Nanobody substitutions against ribonuclease VapC

The target is ribonuclease VapC from Actinomycetota.

Target sequence: MTVVVDSGFVLALARRRDPRHAEAVGILAELDEDLVTSPLALADLDRSVADALGDEARHAVWRDFERGAYAVRWWADALKETLAIAGDHPGLGLATASLVALAGRVNTRRVATFDEQFRTLTTPDGEAFVVLPADR

Starting nanobody, numbered sequentially along the chain: QWQLVESGGGLVQAGGSLRLSCTASGFTVSDAFMGWYRQTAGNEREWVAFIFGDGSASYADSVKGRFTISRDNAKNTVYLQMNSLKPEDTAVYYCAARLFSRSGFSWGQGTPVTVSS

Predicted complex (target, then binder):
């Protein structure tokens, strides 16, 4: 069982003063699934953490990934599938497109994100995402 | 194989302090997201505090400034220092761990805390 996480969700976890921090921790606290992301989302995260919090914080995030708190998945057709999704959705961006592809690859609809685009996107199989946090 | 054992609960007057302990066996506490939750009768468990692998901590708004989570790696133990206790802090407190190597949370048995007015 897996949940896809994006850079914004992990950034909110890492940034204690983020206005979404308490919400991100609350979501993490309720998840029983493995947390997975893509190498493209990790690259976005690394830059965002460095920009917002500096090198000490980015090294802390690296240690979490190194210790397995999040899995990073990239499969043989990942680039092809990512580019196809990005081509079908102008302006989506490759990192987000890679997460849509990843959701299909690991057979999940569940995504932990604050990016509202996931509320209207579909998985590669045409199913709606289950976005965490849910609209309340 | 993995165990969490809480201790330190009890009865305390409002304004008082209490320290909860959670000793882990079968894994290293620094290789997990460790946390404290609480549950009042008839309600869902709510998270109270988390300590991350790097030792940084986060708190629910209702306890921020009053509660402190900490970790002693040598004793493989996580603590919750609870100060300025209020009657609404009355609950069963659970230690929980999300191990980095596997999904889901492992839970302790819970330790009751009662704060009298």
């Amino acid at each position: 069982m897996t949940v896809v996480v994006d850079s914004g969700f992990v950034l909110a976890l890492a940034r204690r003063r983020d206005p979404r921090h308490a919400e991100a921790v609350g979501i993490l606290a309720e998840l029983d699934e493995d947390l997975v992301t893509s190498p493209l989302a990790l690259a976005d995260l690394d830059r965002s953490v460095a920009d917002a919090l500096g090198d000490e914080a980015r090294h802390a995030v690296w240690r979490d990934f190194e210790r397995g708190a999040y899995a990073v998945r990239w499969w043989a057709d990942a680039l092809k599938e990512t580019l196809a999704i990005a081509g079908d959705h102008p302006g989506l961006g490759l990192a987000t497109a890679s997460l849509v592809a990843l959701a299909g690859r690991v057979n999940t609809r569940r995504v932990a994100t604050f990016d509202e685009q996931f509320r209207t996107l579909t998985t590669p199989d045409g199913e709606a995402f289950v976005v965490l946090p849910a609209d309340r | 194989q993995w165990q969490l054992v809480e201790s330190g609960g009890g009865l305390v007057q409002a304004g008082g302090s209490l320290r909860l302990s959670c000793t882990a066996s079968g894994f290293t506490v620094s290789d997990a997201f460790m946390g404290w939750y609480r549950q009042t009768a008839g309600n869902e468990r709510e998270w109270v505090a988390f300590i991350f692998g790097d030792g940084s901590a986060s708190y629910a708004d209702s306890v921020k400034g009053r509660f402190t989570i900490s970790r002693d790696n040598a004793k493989n133990t996580v603590y919750l220092q609870m100060n300025s206790l209020k009657p609404e802090d009355t609950a069963v407190y659970y230690c929980a761990a999300r191990l980095f190597s596997r999904s889901g949370f492992s839970w302790g048995q819970g330790t009751p805390v009662t704060v009298s007015s």

All structures and outcomes here are computed, and none has been measured experimentally.

1. The starting nanobody is the first template. Ser58Ala changes a CDR2 serine that rests against the target's His21 and hydrogen-bonds to it. The binder bearing Ser58Ala is predicted to stick to the target worse than the template. Alanine lies against target Val25 instead, and the missing hydroxyl bond probably explains the loss.

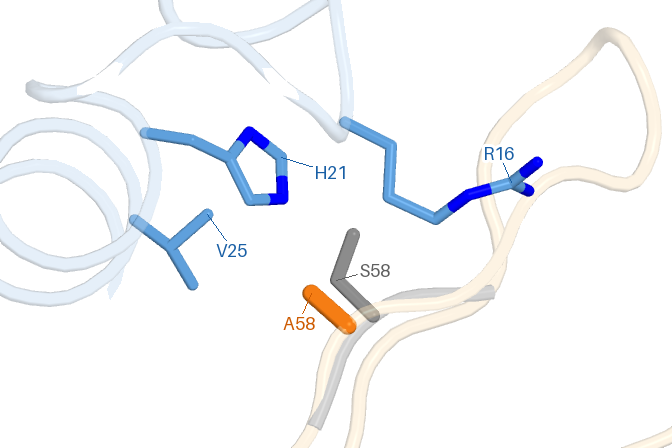
Ser58Ala near target Arg16, His21 and Val25, with the old side chain gray, the new one orange and target residues blue. Throughout, dashed lines are the polar contacts of just the one model drawn; the description keeps to bonds found in a majority of the models.

2. Arg98Tyr replaces a CDR3 arginine that hydrogen-bonds to the target backbone at Leu31 and Glu33. The computed verdict is a loss. Tyrosine contacts target Leu35 and bonds to its backbone, but both arginine bonds disappear, as does the bond from binder Gly104 to target Asp32. The new contacts apparently do not repay those given up.

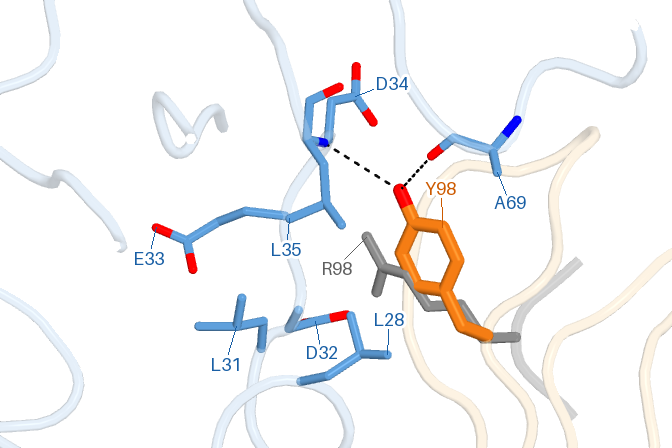
Arg98Tyr beside target Leu28, Leu31, Glu33 and Leu35.

3. Ser103Gly removes a CDR3 side chain that leans on target Asp34. In this variant, the modelled interaction is preserved. Glycine reaches the same aspartate through a backbone hydrogen bond, which may make the exchange an even one. The template keeps serine.

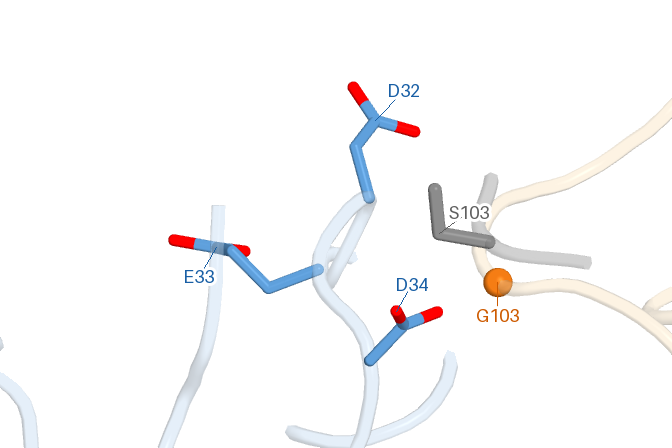
Ser103Gly with target Asp32, Glu33 and Asp34.

4. Phe50Val+Asp54Ala+Ser58Asn alters three CDR2 residues, which touch target Val25, Ala60 and His21, respectively. The variant is expected to bind worse. Val50 only grazes the target, Ala54 has no lasting contact, and Asn58 keeps the hydrogen bond to His21 while resting on Val25. Reduced packing is a plausible cause, though no single substitution can be blamed.

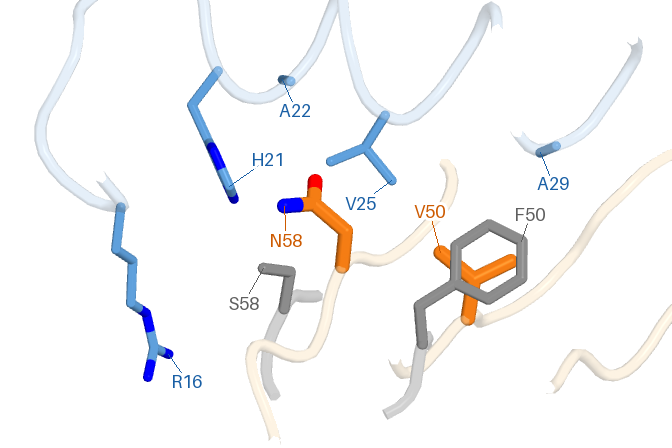
Ser58Asn and Phe50Val near target His21, Val25 and Ala29.

5. Arg98Val again removes the arginine that bonds to the backbone of target Leu31 and Glu33. The prediction reads as a loss in affinity. Valine touches target Leu28, but its short side chain cannot form hydrogen bonds and probably buries too little surface to compensate.

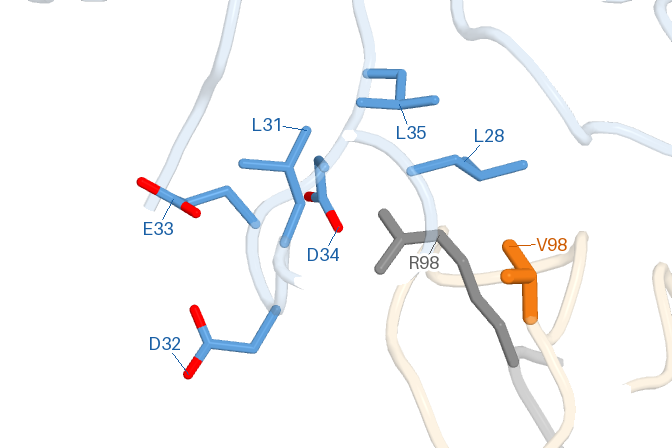
Arg98Val with target Leu28, Leu31 and Glu33.

6. Phe52Lys replaces a CDR2 ring that lightly brushes target Val25 and Leu28. Predicted binding strength is lower than for the template. The lysine variant cannot be placed with confidence, so its contacts offer no explanation, although a charge may be unwelcome beside these nonpolar residues.

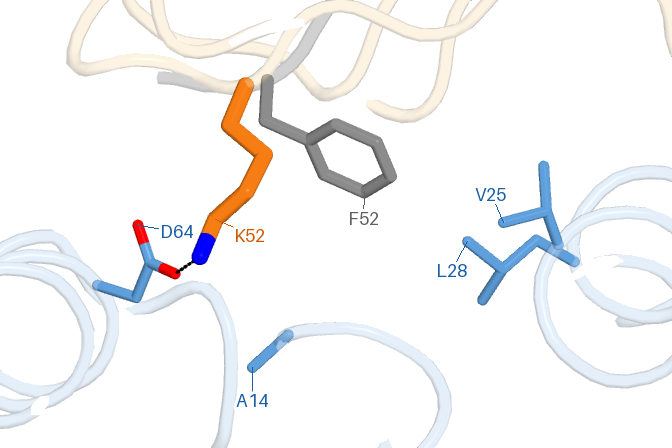
Phe52Lys among target Ala14, Val25, Leu28 and Asp64.

7. Ser101Gly changes a CDR3 serine with no consistent target contact. The binder bearing it is predicted to hold the target better than the template. The glycine backbone hydrogen-bonds to the backbone of target Gly68, perhaps because glycine lets the loop bend in a way that serine resists. This design becomes the template.

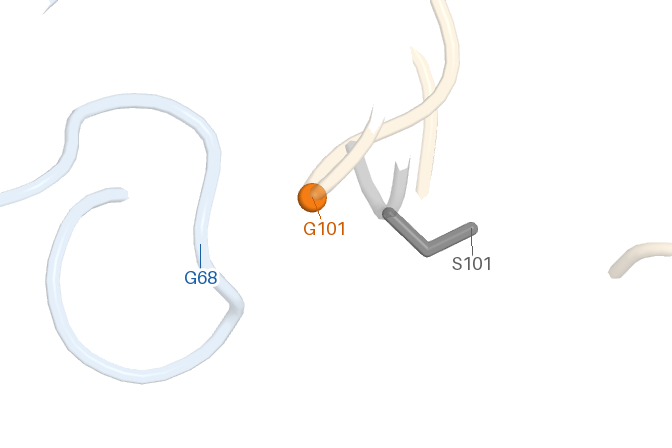
Ser101Gly next to target Gly68.

8. Asp54Leu replaces a CDR2 aspartate that now only skims target Ala60. The computed verdict is neutral. Leucine settles against target Ala60 and Arg63, while binder Ser103 loses a backbone hydrogen bond to target Asp34. The two effects may cancel, and the substitution is not kept.

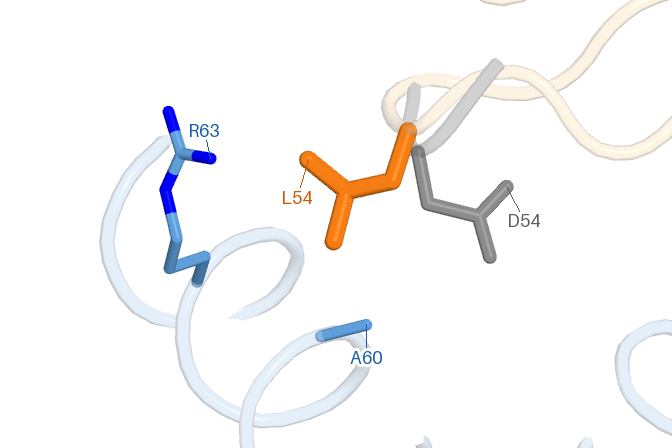
Asp54Leu beside target Ala60 and Arg63.

9. Phe100Arg exchanges the CDR3 ring lying across target Arg67, Gly68 and Ala69. In this variant, the modelled interaction is greatly weakened. Arginine bonds to the backbone of target Glu66 but no longer covers Ala69, and the bond from binder Gly101 to target Gly68 is lost. The ring probably seats this loop, and a positive charge beside Arg67 may add to the cost.

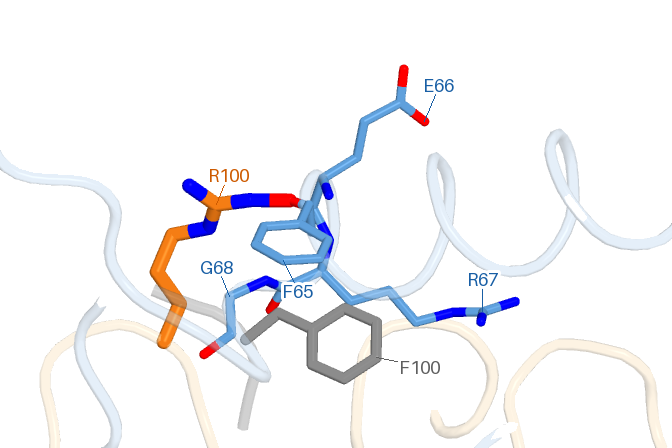
Phe100Arg near target Glu66, Arg67 and Gly68, with the old binder laid onto the new pose.

10. Phe33Trp enlarges a CDR1 ring that contacts target Leu28 and Ala69. The variant is expected to bind better. Tryptophan keeps both contacts and also reaches target Tyr70, suggesting that the larger ring fills this hydrophobic patch more completely. The substitution joins Ser101Gly in the template.

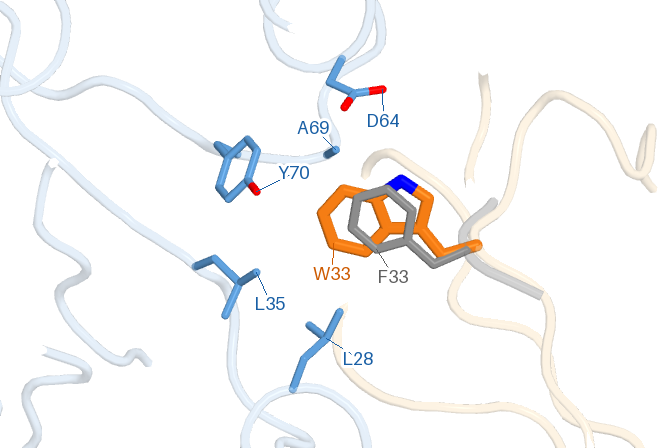
Phe33Trp among target Leu28, Leu35, Ala69 and Tyr70.

11. Gly104Glu adds a side chain where the CDR3 backbone hydrogen-bonds to the backbone of target Asp32. The prediction points to a loss in affinity. Glutamate hardly meets Asp32, the backbone bond is gone, and binder Tyr37 loses its bond to target Ala29. Added bulk or repulsion from this acidic stretch of the target could be responsible.

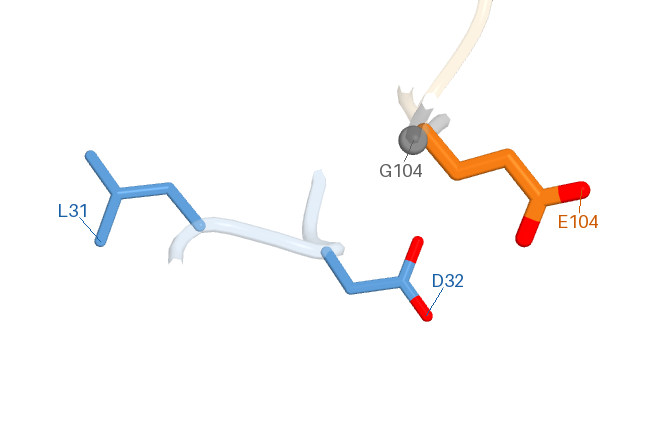
Gly104Glu beside target Leu31 and Asp32.

12. Phe50Trp+Phe100Asn+Arg102Gln spans CDR2 and CDR3. Phe50 contacts target Val25, Leu28 and Ala29, Phe100 covers target Arg67 and Ala69, and Arg102 grazes target Asp34. Predicted binding strength is far lower than for the template. Trp50 retains only Val25, Asn100 bonds to the Arg67 backbone but leaves Ala69, and Gln102 stays peripheral. The resemblance to design 9 suggests that losing Phe100 matters, although the substitutions are not separated here.

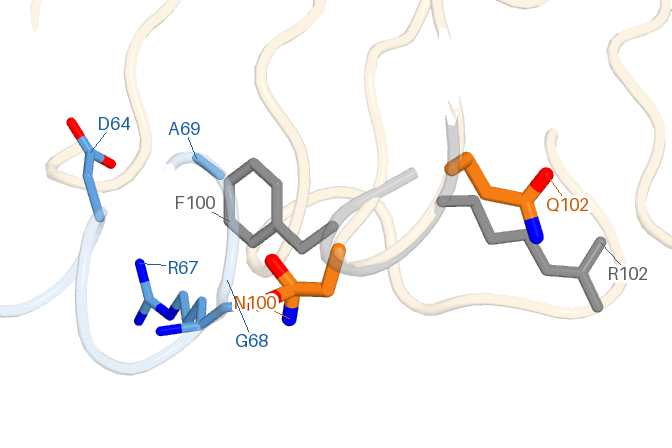
Phe100Asn and Arg102Gln with target Arg67, Gly68 and Ala69.

13. Ala57Thr changes a CDR2 alanine in faint contact with target Arg16. The binder bearing it is predicted to stick about as well as the template. The threonine backbone hydrogen-bonds to Arg16, but alanine makes that bond in the starting design too, so the larger side chain seems to add little. Alanine stays.

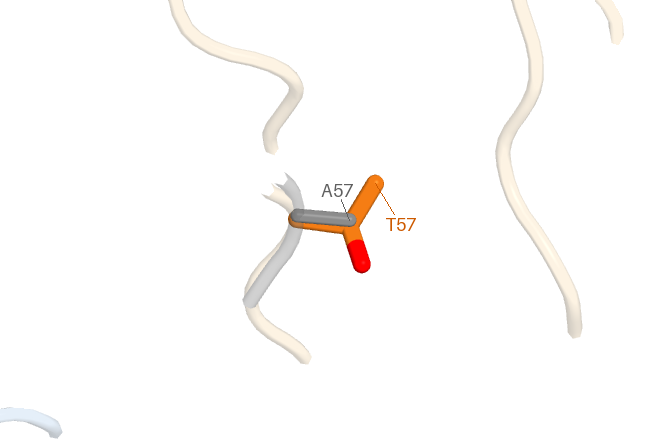
Ala57Thr, with no target residue close enough to be drawn.

14. Gly53Ala adds a methyl group at a CDR2 position with no stable target contact. The computed verdict is a gain. Alanine just brushes target Asp64, while binder Phe52 gains contact with target Val25 and binder Phe50 loses target Ala29. These contacts do not clearly explain the result, though alanine may stiffen the loop. The substitution is carried forward.

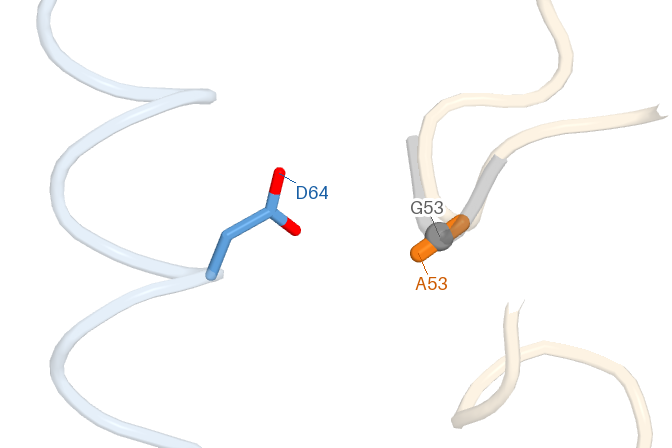
Gly53Ala near target Asp64.

15. Phe52Arg replaces the ring that now rests on target Val25. In this variant, the modelled interaction is weakened. Arginine bonds to the backbone of target Leu13 and touches Ala14, but binder Asp31 loses its salt bridge to target Arg67, and binder Glu44 approaches the like-charged target Glu30. As with lysine, a long cation seems a poor substitute for the nonpolar ring.

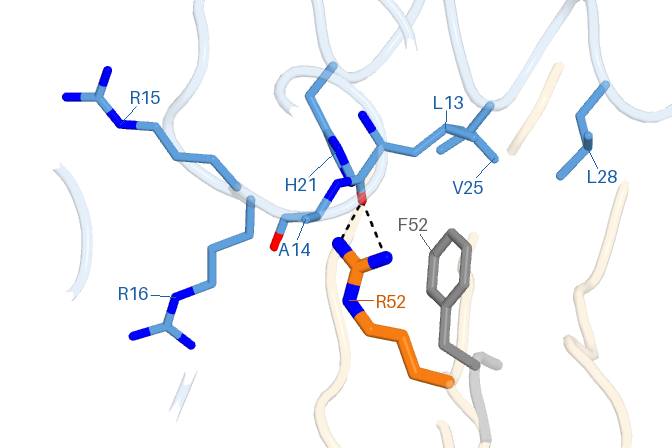
Phe52Arg among target Leu13, Ala14 and Val25.

16. Arg98Trp+Ser103Ala+Phe105Trp changes three CDR3 residues. Arg98 bonds to the backbone of target Leu31 and Glu33 and touches Leu35, Ser103 bonds to target Asp34, and Phe105 lies on target Leu28 and Ala29. The variant is expected to bind better. Trp98 nestles against Leu28, Leu31 and Leu35, and Ala103 meets Glu33 and Asp34. Trp105 keeps the old ring's contacts and adds a hydrogen bond to the Leu28 backbone. Broad coverage of the leucines may repay the lost arginine bonds where tyrosine and valine do not, but the gain belongs to the combination. All three enter the template.

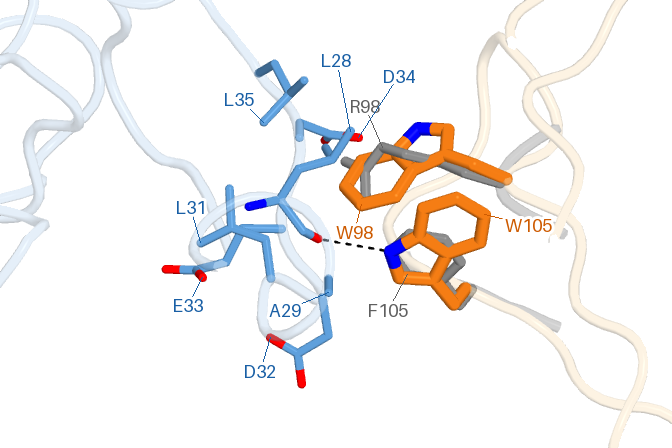
Arg98Trp and Phe105Trp with target Leu28, Ala29, Leu31 and Leu35.

17. Arg102Ser shortens a CDR3 residue that scarcely reaches target Asp34. The prediction suggests no real difference in affinity. Serine makes the same marginal contact, so this side chain probably contributes little. The template keeps arginine.

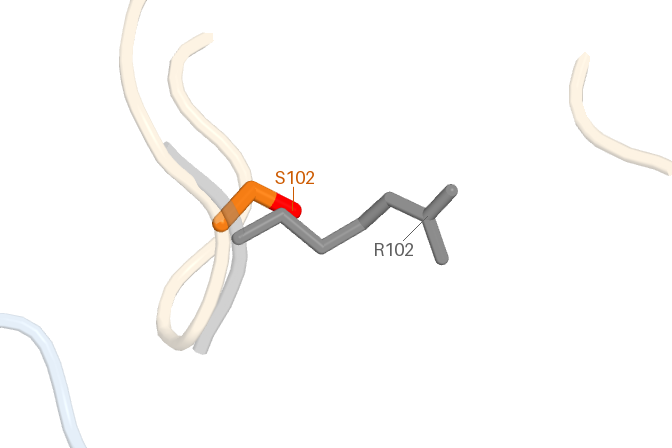
Arg102Ser, with no target residue near enough to be shown.

18. Ser56Thr adds a methyl group to a CDR2 serine that lightly touches target Arg16. Predicted binding strength is level with the template. Threonine sits more fully against Arg16, apparently to little benefit, and is not adopted.

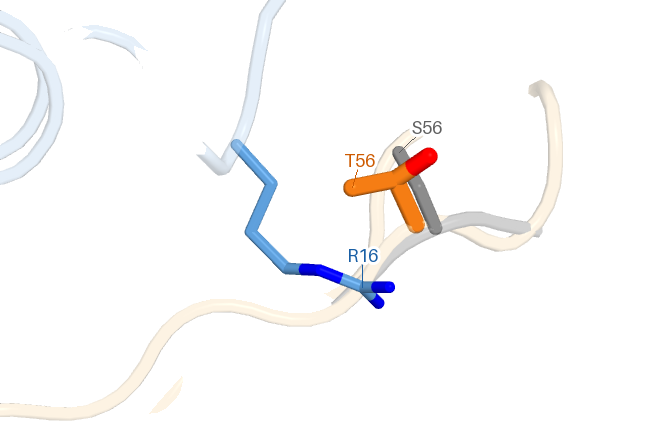
Ser56Thr beside target Arg16.

The best overall is design 16, which carries Phe33Trp+Gly53Ala+Arg98Trp+Ser101Gly+Ser103Ala+Phe105Trp. It is predicted to bind far better than the starting nanobody, and its interface is modelled with confidence.

Final sequence: QWQLVESGGGLVQAGGSLRLSCTASGFTVSDAWMGWYRQTAGNEREWVAFIFADGSASYADSVKGRFTISRDNAKNTVYLQMNSLKPEDTAVYYCAAWLFGRAGWSWGQGTPVTVSS

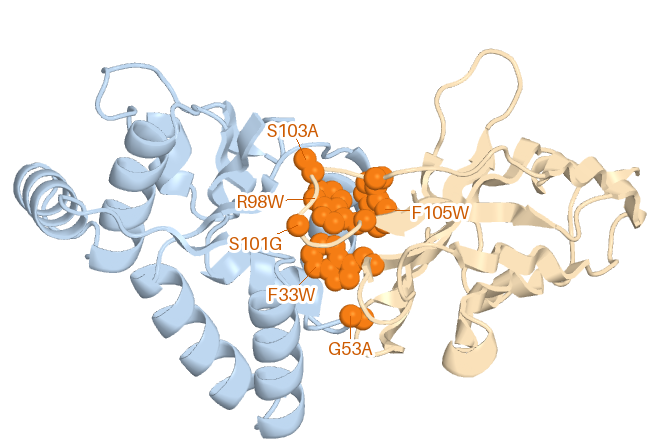
The whole final complex, with the target pale blue, the binder pale orange and side chains that differ from the start as orange spheres.

The predictions favor a binder that lays large aromatic side chains over the target's Val25, Leu28, Ala29, Leu31, Leu35, Ala69 and Tyr70. Tryptophan suits binder position 33 on its own, and positions 98 and 105 in combination with Ala103. Binder Trp47 and Phe50 cover target Val25 and Ala29. Phenylalanine appears especially valuable at binder position 100, over target Arg67 to Ala69, since both designs lacking it fare far worse.

Around these rings, the favored binder keeps hydrogen bonds from Ser58 to target His21 and from Tyr37 to the backbone of target Ala29, plus a salt bridge from Asp31 to target Arg67. Small residues suit several of its loop positions, with glycine preferred at 101 and 104 and alanine at 53. Binder positions 54, 56, 57 and 102 tolerate the single substitutions tried without gaining from them.

The predictions disfavor a positive charge in place of the binder's rings at 52 and 100, glutamate at 104, alanine at 58, and tyrosine or valine at 98. A new hydrogen bond is not enough to mark an improvement, as several designs with weaker predicted binding gain one while giving up existing contacts.